Swaps in a minibinder against a CMP/dCMP-type deaminase domain-containing protein

Target sequence: MEYFRDTESSLSSDWTARFLDIARVVAGWSKDPGHKVGAVLVRPNRTIVSVGYNGFPRGTDDYHQLLNDRDTKLKRTVHAEVNAIITAGEKLDGCTLYVTPLYPCASCAGIIIQSGIRKVVAEMAHDVPDRWAEDFKAAARMFREAGLDVELVRKERV

Starting binder, the first template: MNRIEFSGAGMRVTIEKHRNEDGDDEENYATMRFRFDKDIDPEDAELADKLLEFFYDNDPEIIDLILNSRQ

Predicted starting complex, target first:
């Protein structure tokens, strides 16, 4: 095993930050009363393929009472990553998926792999319930097995 | 920028700390980038998964402190 340490600081990765900012804006469009998630798909030339946020399927009722019934919400919600992938309508080889503020769950990881995406950038909150942490680890394991390039982004605690 | 590279078990991890040039500490962030070899043997695969959980369970600052304690 090898490890190196560089003590000089460097400036932010401009494009990672920019696309995560866009994903964060898209997340704000979600009606989810819990976690609002946004996803952005980007081509190697840095043009945007699509965006997606978590929510009920288009055309279904999504008023306050339904959104706040946890069982209904969990059964109906389409994840941001899936919405972005479906909306793309094209081959995604070479594309990068940016997602915030949660890491993909295991089922989304499967869909991401099957879509041809080879690079994932996920911004993740510091504190997640243990049950979600196990699901995110399952997703991370799937990405390892499939050989995806994965970048995990965390804001520094203040 | 602090930058740490780790390589082992068919896994390459780059940990980087990024400061926003605007000087707002709330915009500072850290990244961990994972790249994986395909078709590694089962023993390395098992170790890679354990290492992945270690990197996933710890903030980049904690990982830096742990690695730095190898004085």
């Amino acid at each position: 095993m090898e490890y190196f340490r560089d003590t000089e600081s460097s400036l932010s990765s401009d494009w990672t930050a920019r696309f995560l900012d866009i994903a964060r804006v898209v997340a704000g469009w979600s009606k989810d009363p819990g976690h609002k998630v946004g996803a952005v798909l980007v081509r190697p030339n840095r043009t945007i393929v699509s965006v997606g946020y978590n929510g009920f399927p288009r055309g279904t009722d999504d008023y306050h009472q339904l959104l706040n019934d946890r069982d209904t919400k969990l059964k109906r919600t389409v994840h941001a990553e899936v919405n972005a992938i479906i909306t793309a309508g094209e081959k995604l080889d070479g594309c990068t998926l940016y997602v915030t503020p949660l890491y993909p769950c295991a089922s989304c990881a499967g869909i991401i792999i099957q879509s041809g995406i080879r690079k994932v950038v996920a911004e993740m909150a510091h504190d997640v319930p243990d049950r979600w942490a196990e699901d995110f680890k399952a997703a991370a394991r799937m990405f390892r097995e499939a050989g995806l390039d994965v970048e995990l982004v965390r804001k520094e605690r203040v | 920028m602090n930058r740490i590279e780790f390589s082992g078990a068919g896994m390459r991890v780059t940990i980087e700390k990024h400061r926003n040039e605007d000087g707002d500490d709330e915009e500072n962030y850290a990244t961990m980038r994972f790249r994986f070899d395909k078709d590694i043997d089962p023993e390395d695969a098992e170790l890679a998964d354990k290492l992945l959980e270690f990197f996933y369970d710890n903030d980049p600052e904690i990982i830096d402190l742990i690695l730095n304690s190898r004085q």

All structures and outcomes here were computed, and no affinity was measured.

Step 1. With E21H, D49L, E53Q and R70I, predicted affinity fell sharply. The variant could not be placed reliably on the target. In the template, the binder's helix residues D49 and E53 had formed salt bridges with target R144 and R141, while loop residues E21 and R70 had no lasting contact. Removing acids opposite arginines was a plausible cause, though no swap was tested alone.

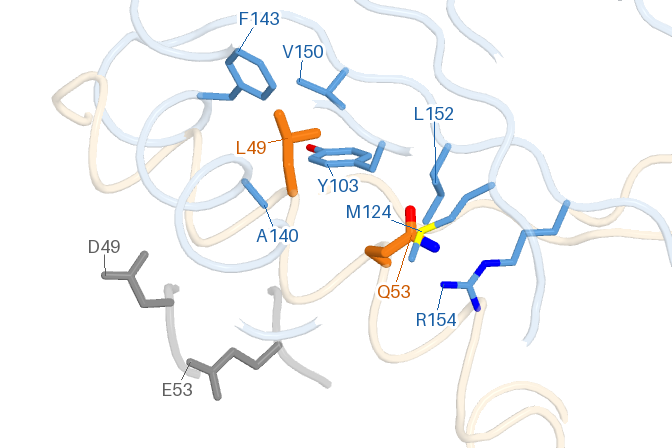
D49L and E53Q, with the variant laid onto the earlier pose near target A140, F143 and L152, showing old side chains in gray, new ones in orange and target residues in blue. These views use one predicted model apiece and draw its polar contacts as dashes; the description keeps to bonds found in a majority of the models.

Step 2. Once I40N was made, the binder was predicted to grip far more loosely, and no dependable pose emerged. This loop isoleucine had only grazed target R144, so its contacts did not explain the loss. Its hydrophobic side chain may have supported the binder's own fold.

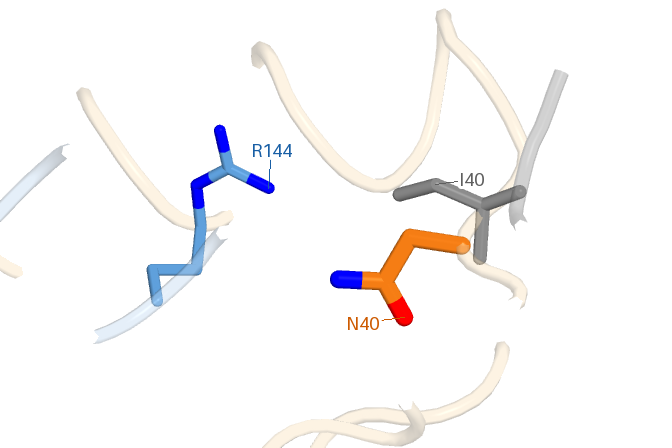
I40N beside target R144.

Step 3. Carrying D57E, the modelled complex appeared much less stable. D57, on the binder's helix, had formed a salt bridge with target K137, whereas the longer glutamate merely brushed target R154. The pose shifted, and the binder's first strand lost backbone hydrogen bonds to target E2 and F4. The charge was unchanged, which suggested that side-chain length mattered here.

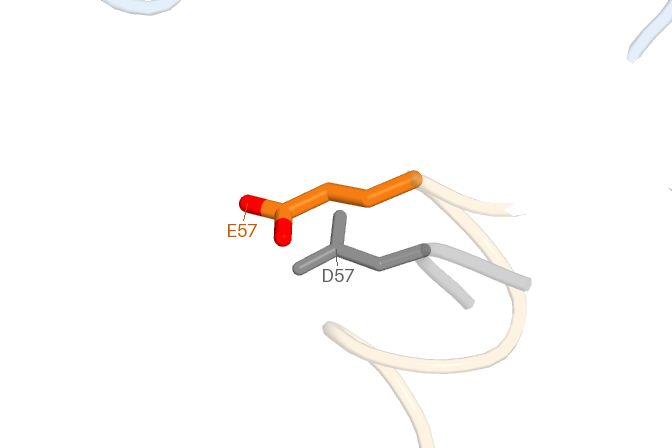
D57E, with the old binder laid onto the new pose and no target residue close enough to draw.

Step 4. With G8Y and D59Q, the design was predicted to be a stronger binder, and it became the template. On the helix, D59 had hydrogen-bonded to target H126 and formed salt bridges with R154 and R157; neutral Q59 made just a hydrogen bond to R154. Y8, in the first strand, had no persistent contact. As the pose shifted, binder F34 met target L152 and binder N28 gained a hydrogen bond to target E156, while the binder's N-terminus lost contacts. The new seating may have outweighed the lost salt bridges, but neither swap could be credited separately.

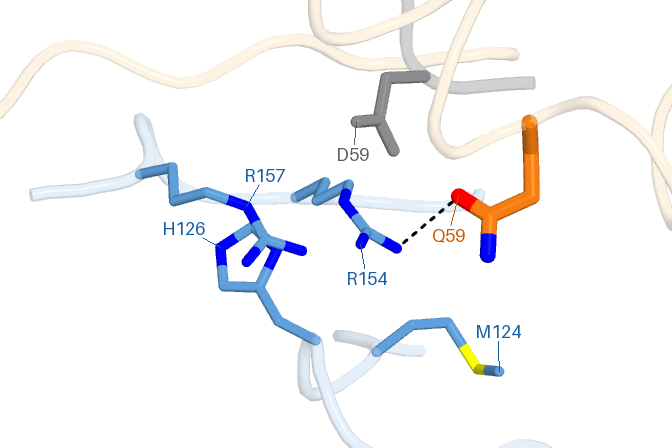
D59Q among target M124, H126, R154 and R157.

Step 5. The D25S, R35S, A48V and L67T variant lost predicted affinity. Binder R35, in the third strand, had rested against target D149, and helix residue L67 against target E156; their smaller replacements hardly reached those partners. V48 gained contact with target R144, and loop position 25 stayed uninvolved. The reduced packing at 35 and 67 may have cost more than the valine added.

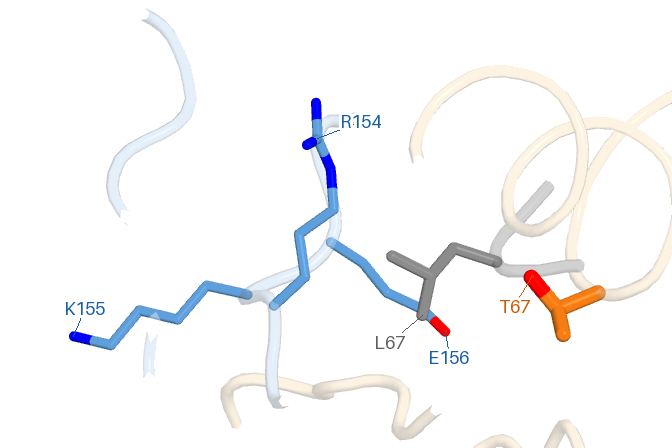
L67T near target R154, K155 and E156.

Step 6. With E16Q, N28F, Y56F and P60A, the affinity prediction rose, and all were carried into a new template. In the third strand, F28 gave up a side-chain hydrogen bond to target E156 but kept the backbone one and reached V158. On the helix, F56 lost the tyrosine's hydrogen bond to target Y103, kept its packing against Y103, K137, A140 and L152, and added F136. A plain aromatic ring plausibly suited that largely hydrophobic patch. A60 had less contact with target R154 than the proline, and Q16 had none that lasted. The pose also moved, bringing binder D22 into a salt bridge with target R18, so the gain belonged to the set.

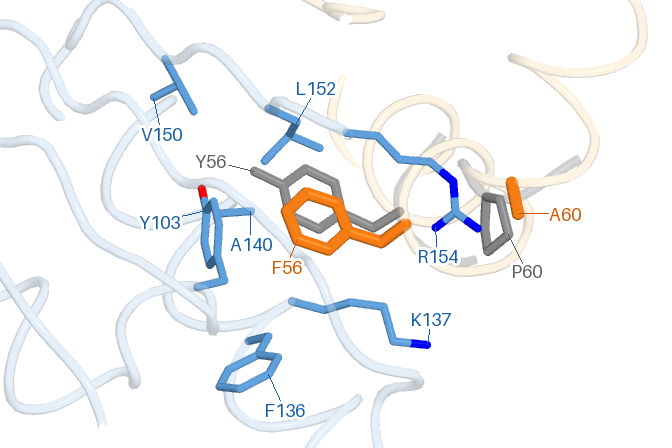
Y56F and P60A with target Y103, F136, K137, A140, L152 and R154.

Step 7. Once D49Y and F56W were made, the computed grip was far looser than the template's. Y49 lost the salt bridge to target R144 and only skimmed that helix. In a shifted pose, W56 left target Y103, K137 and A140 and lay against M124, W132, L152 and R154. The indole may have been too large for the phenylalanine's site, although the missing acid could equally have been responsible.

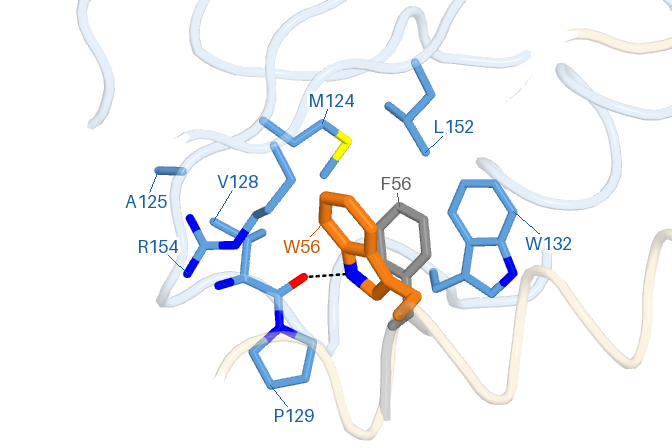
F56W, with the old binder laid onto the new pose, near target M124, W132, L152 and R154.

Step 8. Carrying R3W, D22E, E26R and D49A, the predicted complex looked far less stable. Binder positions 22, 26 and 49 lost their salt bridges to target R18, R157 and R144, respectively. E22 sat near the like charge of target D21, A49 scarcely reached the arginines, and W3 had no regular partner. Losing several charge pairs together probably hurt. As in steps 1 and 7, replacing D49 accompanied a large drop, but again alongside other swaps.

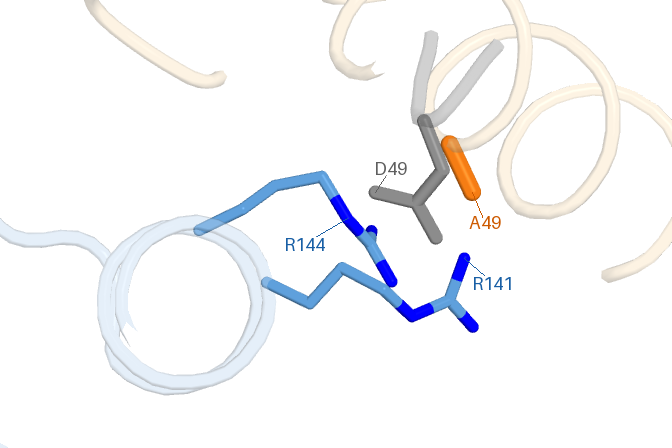
D49A facing target R141 and R144.

Step 9. With T31D alone, the design was expected to be a much weaker binder. T31, in the third strand, had lain against target E151 and V153. Aspartate kept both contacts but put a negative charge beside E151. Repulsion was the likely cause, perhaps compounded by losing a beta-branched residue that favors strands and suits a neighboring valine.

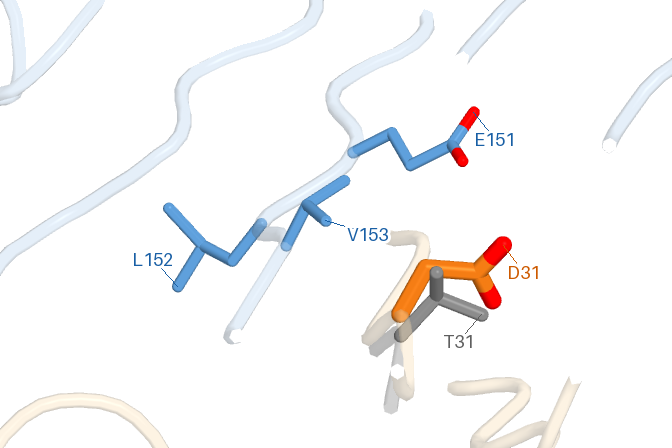
T31D against target E151, L152 and V153.

Step 10. The I63L variant gained predicted affinity and became the template. Both side chains lay against target R154, so the direct contact did not explain the gain. Elsewhere, binder F36 gained contact with target F143 and binder Y29 a hydrogen bond to the backbone of target S13, while salt bridges to target R157 disappeared. Leucine generally suits a helix better than isoleucine and may have subtly reseated this one.

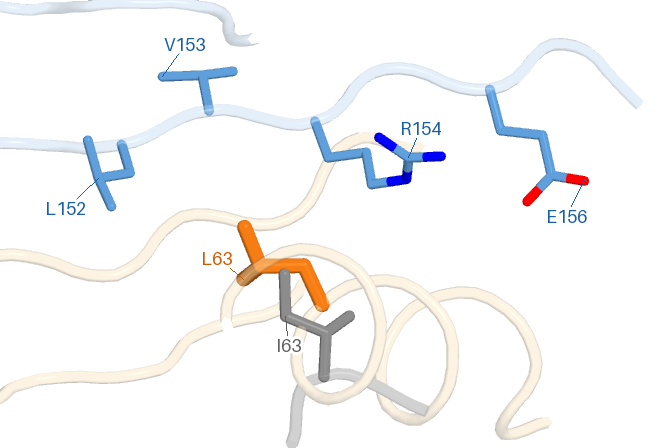
I63L near target L152, V153, R154 and E156.

Step 11. With E5M, Y29Q, M32Y and R35N, predicted affinity dropped steeply, and no convincing pose remained. Apart from E5, which had only brushed target Y3, these swaps lay in the binder's third strand. Y29 had hydrogen-bonded to target S13 and nestled against T16, V153 and K155, M32 had paired its backbone with target L152, and R35 had touched target D149. Losing the broad tyrosine contact was one plausible cause among several.

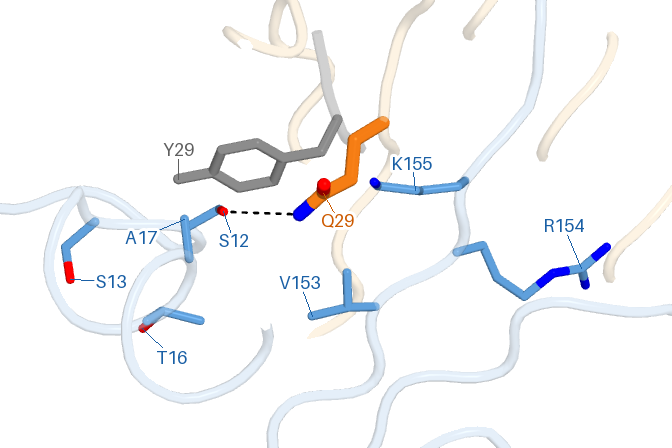
Y29Q among target S13, T16, V153 and K155.

Step 12. Once E21V, E26F, A30Y and R35Y were made, the binder was predicted to hold on far more loosely. V21 lost the glutamate's hydrogen bond with target D14, and F26, like E26, only grazed target V158. Y30 kept its backbone pairing with target R154 and added a hydrogen bond to E156, while Y35 still touched target D149. However, binder T31 lost target V153, and binder R33 lost its salt bridge to D149. The added bulk may have disturbed the strand's fit.

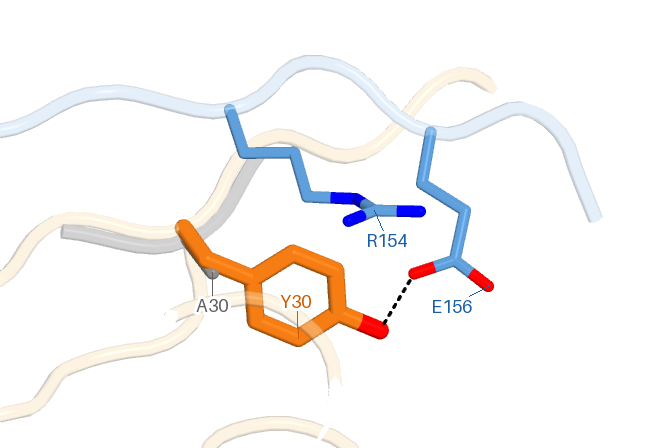
A30Y beside target R154 and E156.

Step 13. Carrying R12F and E26M, the modelled complex appeared less stable. Neither F12, in the second strand, nor M26, in a loop, held a target contact, and E26 had made only a faint one with target V158. Binder Y29 traded its hydrogen bond to target S13 for one to D14, and binder F34 lost its packing against target V150. The effect was presumably indirect.

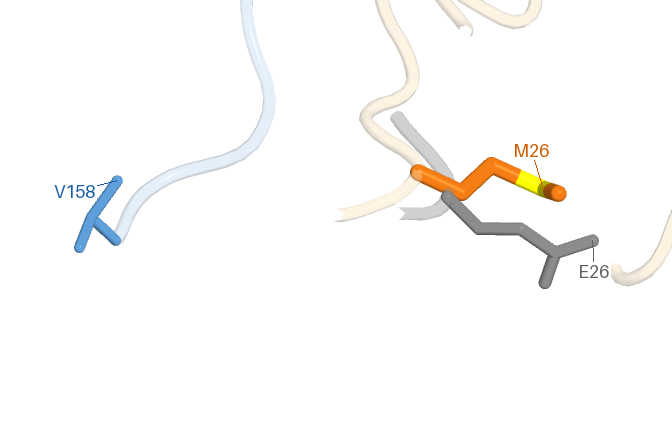
E26M near target V158.

Step 14. With F56E, the design was predicted to be a far weaker binder. The ring had sat among target Y103, K137, A140 and L152, whereas the glutamate only brushed L152 and R154. This isolated swap suggested that the site needed hydrophobic packing, which a charged side chain could not supply even with target K137 nearby.

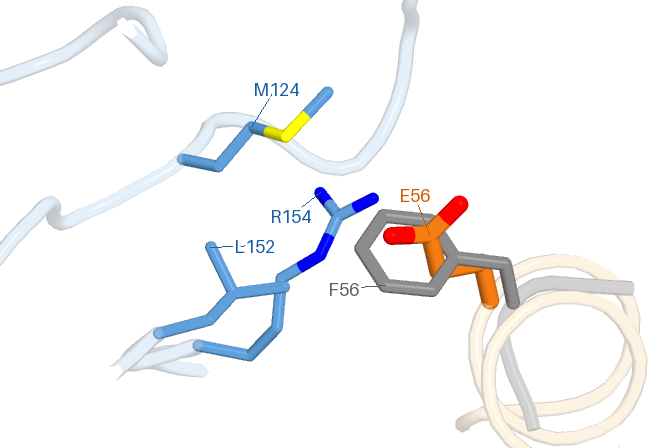
F56E, with the old binder laid onto the new pose, near target M124, L152 and R154.

Step 15. The D22L and R33W variant kept about the same predicted affinity, and the template stayed unchanged. L22 still touched target R18, shedding both that salt bridge and an unfavorable approach to target D14. W33 replaced the salt bridge to target D149 with a hydrogen bond, kept contact with E151, and lay against K119, where arginine had faced a like charge. At each position, lost attraction and relieved repulsion may have balanced.

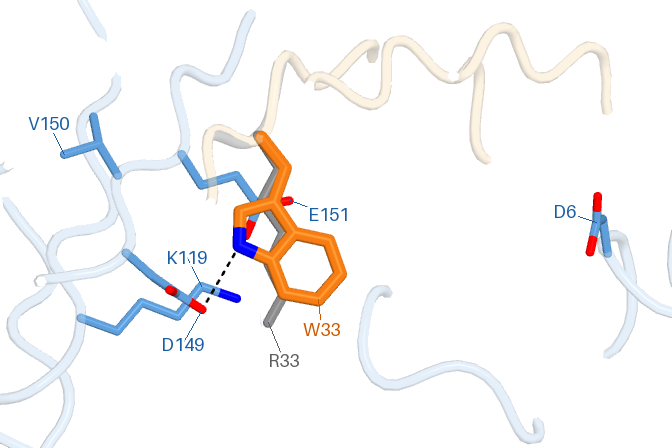
R33W among target K119, D149, V150 and E151.

Step 16. With M32S, the affinity prediction fell sharply. The binder took a different pose, with the backbone of residue 32 bonded to target R154 instead of L152, suggesting a slipped strand register. Methionine's only target contact had been through its backbone, so its side chain may have held the strand in place by packing within the binder.

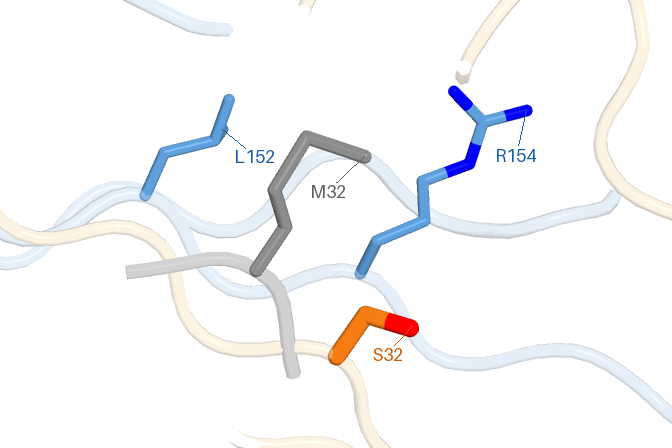
M32S with target L152 and R154.

The best design was the step 10 template, carrying G8Y, E16Q, N28F, Y56F, D59Q, P60A and I63L. It was predicted to bind far better than the start, with a confidently modelled interface.

Final sequence: MNRIEFSYAGMRVTIQKHRNEDGDDEEFYATMRFRFDKDIDPEDAELADKLLEFFFDNQAEILDLILNSRQ

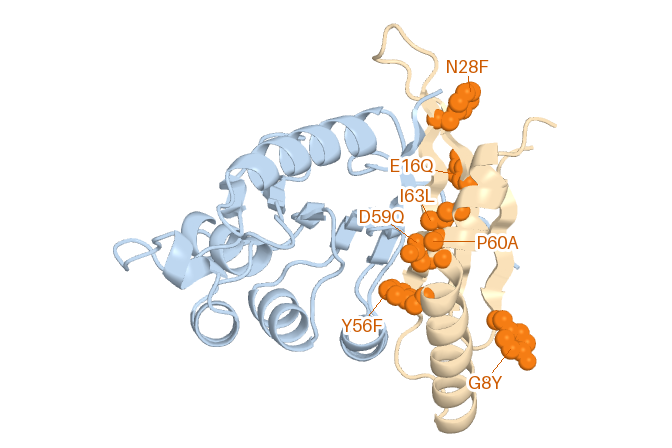
The final complex, with the target in pale blue, the binder in pale orange and side chains that differ from the start as orange spheres.

The predictions favored a binder that paired a strand with the target's, using the backbones of binder positions 28, 30, 32 and 34 against target E156, R154, L152 and V150. Along that strand, they favored tyrosine at 29, neutral threonine at 31 and methionine at 32, with F34 and F36 covering target V150, L152 and F143. Position 33 tolerated tryptophan when paired with D22L.

On the binder's helix, they favored phenylalanine at 56 for the patch around target Y103, A140 and L152, a short acid at 57 for target K137, and leucine at 63 against target R154. An acid at 49, facing target R141 and R144, also looked worth keeping, though it was never tested alone. Likewise, the preferences for F28, Y29, Q59 and phenylalanine over tyrosine at 56 rested on grouped swaps.

The clearest things to avoid, each predicted to be costly on its own, were an acid at binder position 31 or 56, glutamate at 57, serine at 32 and asparagine at 40.